Designing an antibody Fv against an HTH cro/C1-type domain protein

The starting design is an antibody Fv whose VH and VL loops sit against helices and adjoining loops of the target, an HTH cro/C1-type domain-containing protein from Pseudomonadota. Every structure and binding outcome here is computed; none is measured.

Target: MTSRNLRLFGLHLAWLRKQRGWSQETLSLESGLSRSYLSGIESGKRNLALANICRLAETLAVPTPEMLDFSRHDASQLQVEQSRAPFGNRQRAAIEATVRHMAELTEPELNLVAAVARALAGKGSFRPSLTHATNAAPDAVGDNKD

Starting design: VH: QVQLQESGPGLVKPSETLSLTCTVSGFSVSDYFLHWVRQAPGKGLEWLGVIDGDGFTQYNTPFTSRLTISVDTSKNQFSLKLSSVTAADTAVYYCARQSGTEIDHWGQGTLVTVSS VL: EIVLTQSPDFQSVTPKEKVTITCRASQSVRKYLHWYQQKPDQSPKLLIKHTSELASGIPSRFSGSGSGTDFTLTINSLEAEDAATYYCQQAFPLPYTFGQGTKLEIK

Backbone model:
Amino acid sequence: MTSRNLRLFGLHLAWLRKQRGWSQETLSLESGLSRSYLSGIESGKRNLALANICRLAETLAVPTPEMLDFSRHDASQLQVEQSRAPFGNRQRAAIEATVRHMAELTEPELNLVAAVARALAGKGSFRPSLTHATNAAPDAVGDNKD
Amino acid sequence: QVQLQESGPGLVKPSETLSLTCTVSGFSVSDYFLHWVRQAPGKGLEWLGVIDGDGFTQYNTPFTSRLTISVDTSKNQFSLKLSSVTAADTAVYYCARQSGTEIDHWGQGTLVTVSS
Amino acid sequence: EIVLTQSPDFQSVTPKEKVTITCRASQSVRKYLHWYQQKPDQSPKLLIKHTSELASGIPSRFSGSGSGTDFTLTINSLEAEDAATYYCQQAFPLPYTFGQGTKLEIK
Repeated sequence: MTSRNLRLFGLHLAWLRKQRGWSQETLSLESGLSRSYLSGIESGKRNLALANICRLAETLAVPTPEMLDFSRHDASQLQVEQSRAPFGNRQRAAIEATVRHMAELTEPELNLVAAVARALAGKGSFRPSLTHATNAAPDAVGDNKD
Repeated sequence: QVQLQESGPGLVKPSETLSLTCTVSGFSVSDYFLHWVRQAPGKGLEWLGVIDGDGFTQYNTPFTSRLTISVDTSKNQFSLKLSSVTAADTAVYYCARQSGTEIDHWGQGTLVTVSS
Repeated sequence: EIVLTQSPDFQSVTPKEKVTITCRASQSVRKYLHWYQQKPDQSPKLLIKHTSELASGIPSRFSGSGSGTDFTLTINSLEAEDAATYYCQQAFPLPYTFGQGTKLEIK
């Protein structure tokens, strides 16, 4: 599992680098990381610290979250996403409809919508699995990561 | 000594496929990003696309449906195919090598005329 | 796509004078801006890389400056052999793009 993520990150780093037209040598010179270190990362043989992920993002001029968006290189994950109804597509459509109405709202009204959205996102009683609808429920603000 | 040389037919009929080969010497095609660039008569330089030794390619947007760049590491060559050509594809075609982020060596160019 | 706009399109210049050519990018290309010289019926030739680094064998009368979106090529004392078309090219990121070119002629 960790080894799979290192392999996928390595493929993604190579892809991002090549999208800039950069060799490993160029990325090494621009990032200040050794070529052997980068080769180890790209081959999936080396773990790396968050600080180096951020350095690579800055060097390549990509947003930091995009460095971790390596699921596109996972053939098995692509297969799973294609085979199920995209909850994201329905969610995206609902978001788009909501945004159309927001264009007519005042700033205080938009702030209220934002507060409601924040509250709902924090509520555990609203689950993606809607087949077991339950009462509005417990403290979503009190959700702790144990 | 680094050299690149374009070769292929100088005349291509409309709707057919333009096909060029770049033969290189003094370096391996597998070690560099390699480019195709063209220049219509009296016009500026137009970047077409790039390939590397792993087969990574990227094409300029107007050409994505018509352009194929390929590499043959055993012959130390890379190639361009542009399908469905028209008179607008008449140009001098250059192959070129990238070192660092800059193109440091160019072929001498070959004129390809698209005419009936 | 990053658009590079050169100025001027054409310039007729007296030998020994200073020539300035500009290149403006539609968004930041950081330092990754290169200059090429193309003489009539010849291939382009790398002149300046990474904004200001002279390529091997290029005379010191050529210089480059700038950053981000605004770049300048300068020829400090024009020679007759400098009659050519000059192109800027950005390399950050792919797809690479060229400016439209600046043609220099000798008066």

Numbering runs sequentially along each chain, without an antibody numbering scheme. Binder residues are marked VH or VL, and unmarked residues belong to the target.

VH Asp52 and VH Asp54 form salt bridges with Lys18, and VH Phe56 rests against it. VH Phe33 covers Lys18, Gly21, Trp22 and Ser23, while VH Gln98 hydrogen-bonds to the Gly21 backbone. VH Thr101, VL Tyr32 and VL Phe92 gather around Trp22. Glu30 takes a salt bridge from VL Lys31 and a hydrogen bond from VL Tyr32.

1. What is the expected binding outcome of VL R30K, VL L94N and VL Y96Q? Result: Probably much weaker binding than the start. Beforehand, VL Arg30 hydrogen-bonds to the Thr59 backbone, VL Leu94 lies against Gly21, and VL Tyr96 grazes Arg20 and Gly21. The mutant cannot be placed reliably on the target. Polar amides may cover Gly21 poorly, but no mutation is tested alone. The start remains the running best.

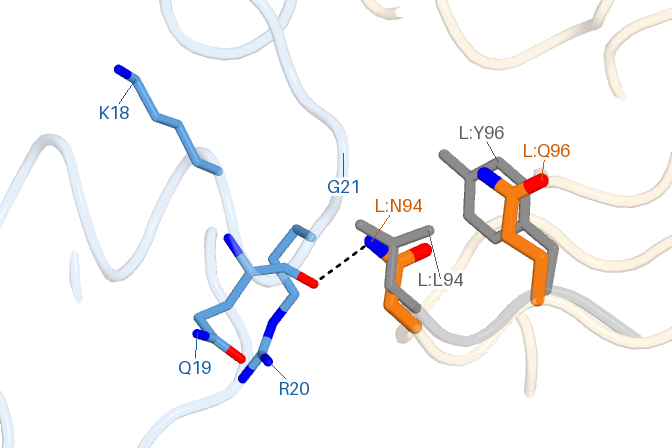
VL L94N and VL Y96Q near target Lys18, Gln19, Arg20 and Gly21, with old side chains gray, new ones orange and target residues blue. The close-ups each come from a single predicted structure, whose polar contacts are dashed; the description keeps to bonds found in a majority of the models.

2. Is the design with VH G100F and VL L94S better, worse or the same as the running best? Result: Far worse in predicted binding. VH Gly100 only brushes Thr26 before the change, and no dependable pose emerges afterward. A phenyl ring may be hard to accommodate there, or serine may be too small to replace VL Leu94 against Gly21.

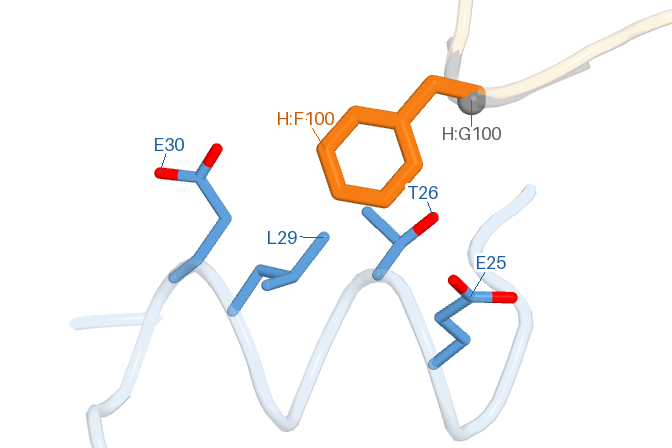
VH G100F in an overlay with target Glu25, Thr26, Leu29 and Glu30.

3. How do VH D54E and VH G100H change affinity for the target? Result: They are predicted to raise it. VH Glu54 keeps the salt bridge to Lys18. Where glycine offered little, VH His100 lies against Thr26, Leu29 and Glu30, hydrogen-bonding to Thr26 and Glu30 through its ring and to Thr26 through its backbone. VL Arg30 also gains a bond to the Glu58 backbone. Histidine's mix of packing surface and polar nitrogens plausibly suits this partly polar helix face, though its effect is not isolated. Both mutations carry forward.

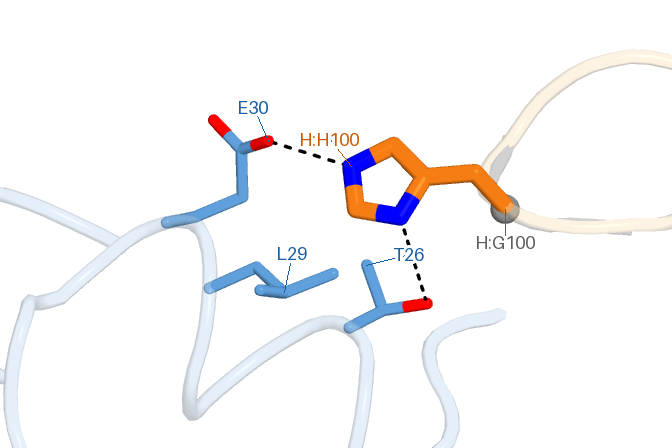
VH G100H in an overlay with target Thr26, Leu29 and Glu30.

4. Any binding penalty from VH H100K, VL K31H and VL F92N? Result: Yes, a large predicted one. The mutations replace VH His100 on the helix, the VL Lys31 salt bridge to Glu30, and the VL Phe92 ring against Arg20, Trp22 and Ala61. With no trustworthy pose, the damage cannot be apportioned. The running best stays design 3.

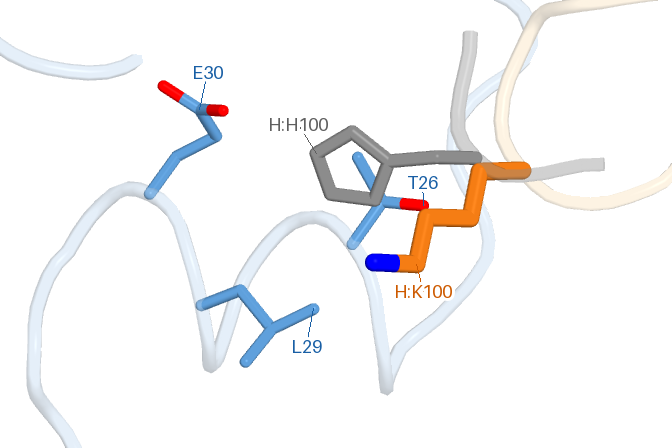
VH H100K beside target Thr26, Leu29 and Glu30.

5. What is the expected binding outcome of VH Y59A, VL F92M and VL Y96P? Result: Probably about unchanged binding. VH position 59 has no lasting target contact either way. VL Met92 trades the ring's packing for a bond from its backbone to Arg20, and VL Pro96 loses the bond tyrosine now makes to the Arg20 backbone. Also lost are the VH His100 ring's bond to Thr26, the VL Arg30 bond to Thr59, and VL Pro93 packing against Arg20. The contacts do not explain why this costs so little. These mutations are not kept.

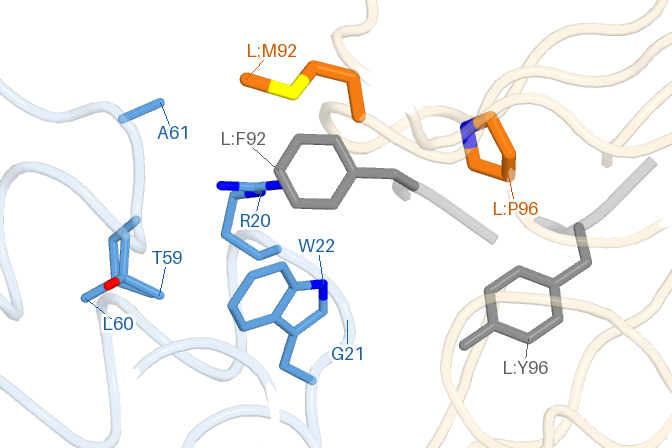
VL F92M and VL Y96P near target Arg20, Gly21, Trp22 and Ala61.

6. Is the design with VH F33N, VH E54D and VH Q58L better, worse or the same as the running best? Result: Better in predicted binding. VH Asn33 exchanges broad aromatic packing for a hydrogen bond to the Gly21 backbone, a natural partner for a small amide. VH Leu58 settles against Gln19, which glutamine hardly reached, and VH Asp54 still pairs with Lys18. The gains apparently outweigh losing the VH His100 ring's bond to Thr26, VL Pro93 packing against Arg20, and a backbone bond between VL Leu94 and Gln19. All three mutations carry forward.

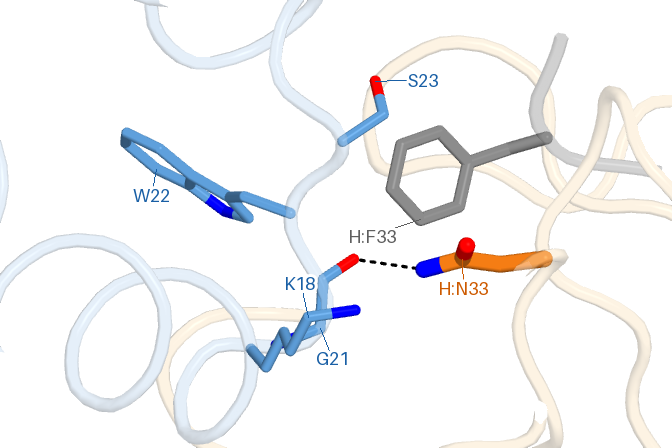
VH F33N beside target Lys18, Gly21, Trp22 and Ser23.

7. How do VH L58K, VL K31A and VL F92Y change affinity? Result: They are predicted to lower it sharply. No reliable pose is found. Alanine cannot replace the VL Lys31 salt bridge to Glu30, VH Lys58 brings charge to the Gln19 contact, and VL Tyr92 adds a hydroxyl to a ring that lay against Trp22 and Ala61. Any of these could contribute, and none is kept.

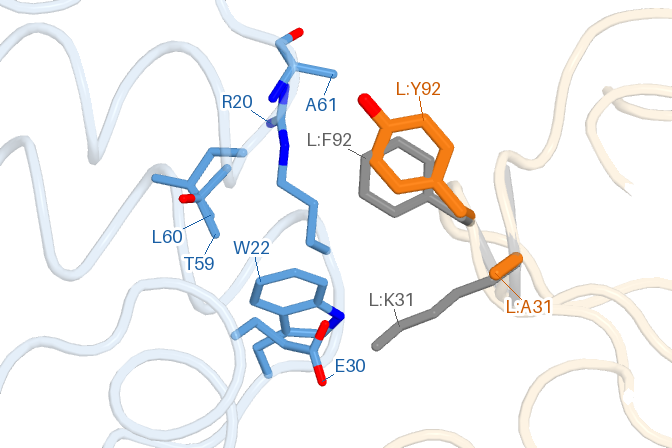
VL F92Y and VL K31A in an overlay with target Arg20, Trp22, Glu30 and Ala61.

8. Any binding penalty from VH N33Y, VH H100L and VL F92Q? Result: Yes, a heavy one is predicted. In a shifted pose, VH Tyr33 covers Gly21, Trp22 and Ser23, bonding to the backbone of Trp22 instead of Gly21. VH Leu100 preserves the Thr26 bond and Leu29 packing, but VL Gln92 leaves Trp22 and only skims Arg20 and Ala61. VL Leu94 gains contact with Gln19, while VL Arg30 loses Ala61. Thinner nonpolar cover around Trp22 and Ala61 is a plausible cause. Design 6 stands.

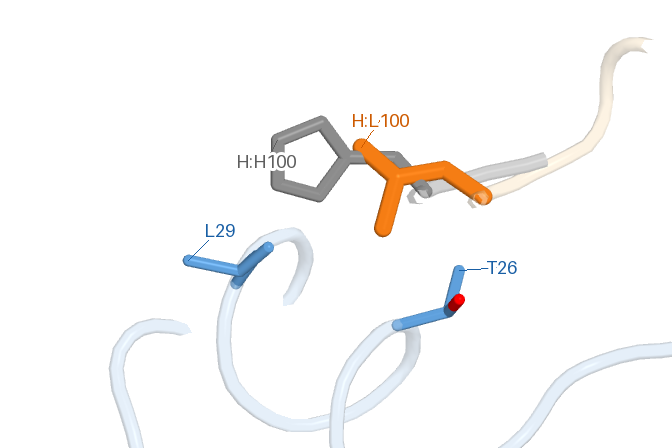
VH H100L beside target Thr26 and Leu29.

9. What is the expected binding outcome of VH F56Q, VH H100V and VL F92Q? Result: Probably greatly diminished binding. Rings disappear from VH Phe56 against Lys18 and Gly88, VH His100 against Leu29, and VL Phe92 against Trp22 and Ala61. The combined loss of packing may be why no convincing pose remains. The mutations are dropped.

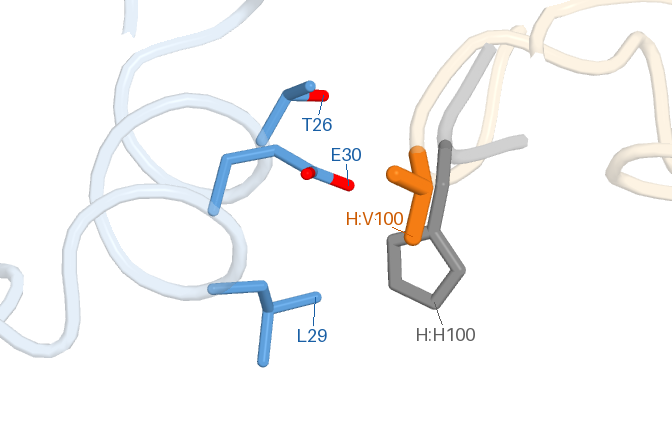
VH H100V beside target Thr26, Leu29 and Glu30.

10. Is the design with VH H100G, VL R30L and VL F92L better, worse or the same as the running best? Result: Far worse in modelled binding. VH Gly100 keeps the backbone bond to Thr26 but loses Leu29. VL Leu30 still meets Ala61, yet cannot donate arginine's hydrogen bonds to the Glu58 and Thr59 backbones. VL Leu92 gives up Trp22 and Ala61, merely grazing Arg20. New bonds from VL Leu94 to Gln19 and VL Tyr96 to Arg20 evidently fail to compensate, so design 6 stays.

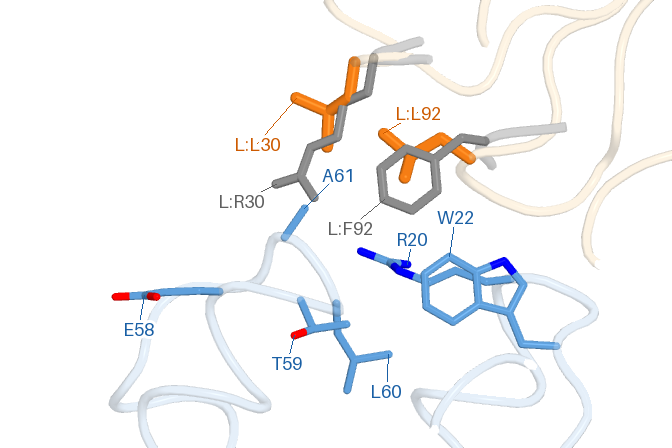
VL F92L and VL R30L near target Arg20, Trp22, Glu58, Thr59 and Ala61.

11. How do VH N33F and VH H100G change affinity? Result: They are expected to lower it greatly. Both restore starting residues. VH Phe33 packs against Lys18, Gly21 and Trp22 without asparagine's hydrogen bond, and VH Gly100 loses the Thr26 bond and Leu29 contact. The pose moves, with VL Leu94 engaging Gln19 and VL Arg30 releasing Glu58 and Ala61. This supports VH Asn33 and VH His100 as a pair without separating their effects, and both remain.

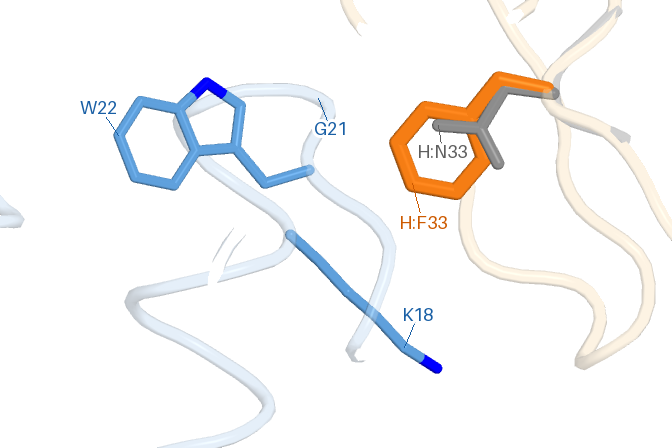
VH N33F in an overlay with target Lys18, Gly21 and Trp22.

12. Any binding penalty from VH T101I, VL R30H and VL F92W? Result: Yes, a large computed penalty. VH Ile101 extends its packing from Trp22 to Thr26 and Glu30. VL Trp92 keeps Trp22 and Ala61 and adds Arg20 and Leu60. However, the pose shifts, and VL His30 retains none of arginine's hold on Glu58, Thr59 and Ala61. Added bulk may displace the binder, or the lost hydrogen bonds may matter more than extra packing. Nothing carries forward.

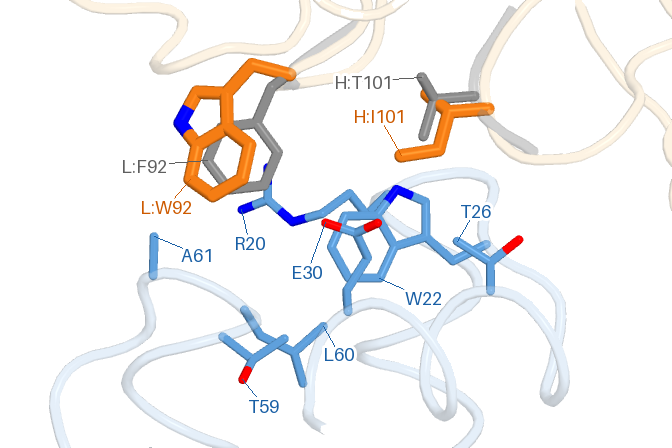
VL F92W and VH T101I in an overlay with target Arg20, Trp22, Thr26, Glu30, Leu60 and Ala61.

13. What is the expected binding outcome of VH D52S, VH D54L and VL A91R? Result: Probably much weaker binding. Lys18 loses its acidic partners, and a long, charged side chain replaces VL Ala91, which lightly touched Arg20 and Trp22. Lost charge pairing or crowding could be responsible, but there is no dependable pose to inspect. The running best is unchanged.

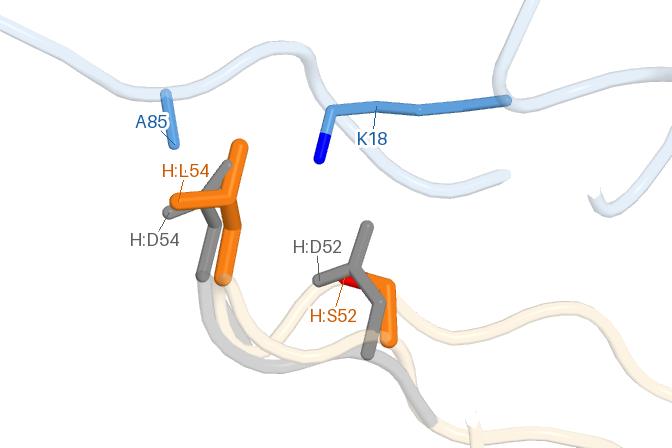
VH D54L and VH D52S in an overlay with target Lys18 and Ala85.

14. Is the design with VH D31G, VH D52F and VL Y96F better, worse or the same as the running best? Result: Better in predicted binding. VH Phe52 replaces a salt bridge with packing against Lys18 and Gly21, while VH Asp54 still pairs with the charge. Lysine's long hydrocarbon stem may suit a neighboring ring. VH position 31 has no steady contact before or after, and VL position 96 loses its faint touch on Gly21. As the pose shifts, VH Leu58 reaches Lys18, VL Phe92 reaches Leu60, and VL Leu94 bonds backbone to backbone with Gln19. The mutations are kept together, their separate effects unknown.

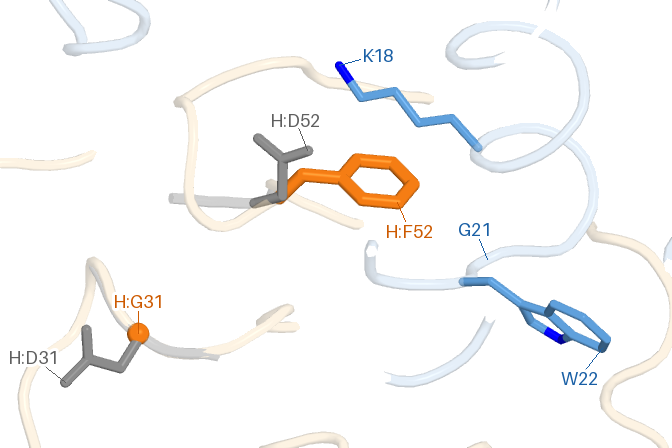
VH D52F and VH D31G in an overlay with target Lys18, Gly21 and Trp22.

Design 14 is the overall best, with a confidently modelled interface and far better predicted binding than the start. It carries VH D31G, VH F33N, VH D52F, VH Q58L, VH G100H and VL Y96F.

Final design: VH: QVQLQESGPGLVKPSETLSLTCTVSGFSVSGYNLHWVRQAPGKGLEWLGVIFGDGFTLYNTPFTSRLTISVDTSKNQFSLKLSSVTAADTAVYYCARQSHTEIDHWGQGTLVTVSS VL: EIVLTQSPDFQSVTPKEKVTITCRASQSVRKYLHWYQQKPDQSPKLLIKHTSELASGIPSRFSGSGSGTDFTLTINSLEAEDAATYYCQQAFPLPFTFGQGTKLEIK

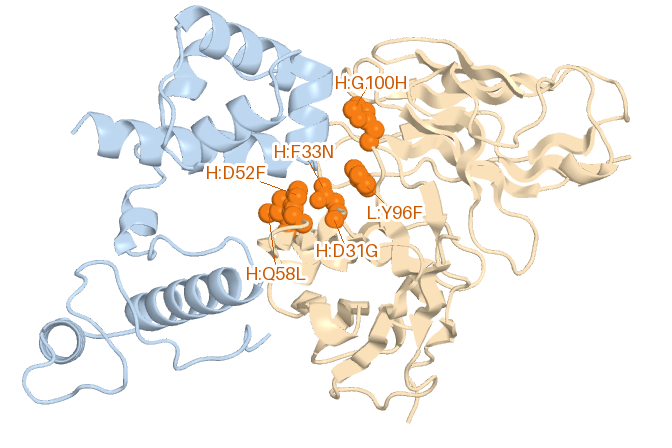
The final complex, with the target pale blue, the binder pale orange and side chains that differ from the start as orange spheres.

What does this target want? Because mutations come in groups, each preference is an inference. Around Lys18, the predictions favor an acid at VH position 54, either aspartate or glutamate, with nonpolar cover from VH Phe52, VH Phe56 and VH Leu58, the latter two also meeting Trp15. They favor amides, VH Asn33 and VH Gln98, at the Gly21 backbone, and the polar ring of VH His100 against Thr26, Leu29 and Glu30.

In VL, the predictions favor VL Arg30 bonding to the Glu58 and Thr59 backbones, VL Lys31 and VL Tyr32 engaging Glu30, and VL Leu94 covering Gln19 and Gly21. VL Phe92 spans Arg20, Trp22, Leu60 and Ala61; methionine is its only replacement to appear in a design that holds level. They argue against stripping every acid from around Lys18, removing the basic VL side chains, or swapping the packing phenylalanines at VH 56 and VL 92 for amides. Extra bulk and extra contact do not by themselves ensure better predicted binding.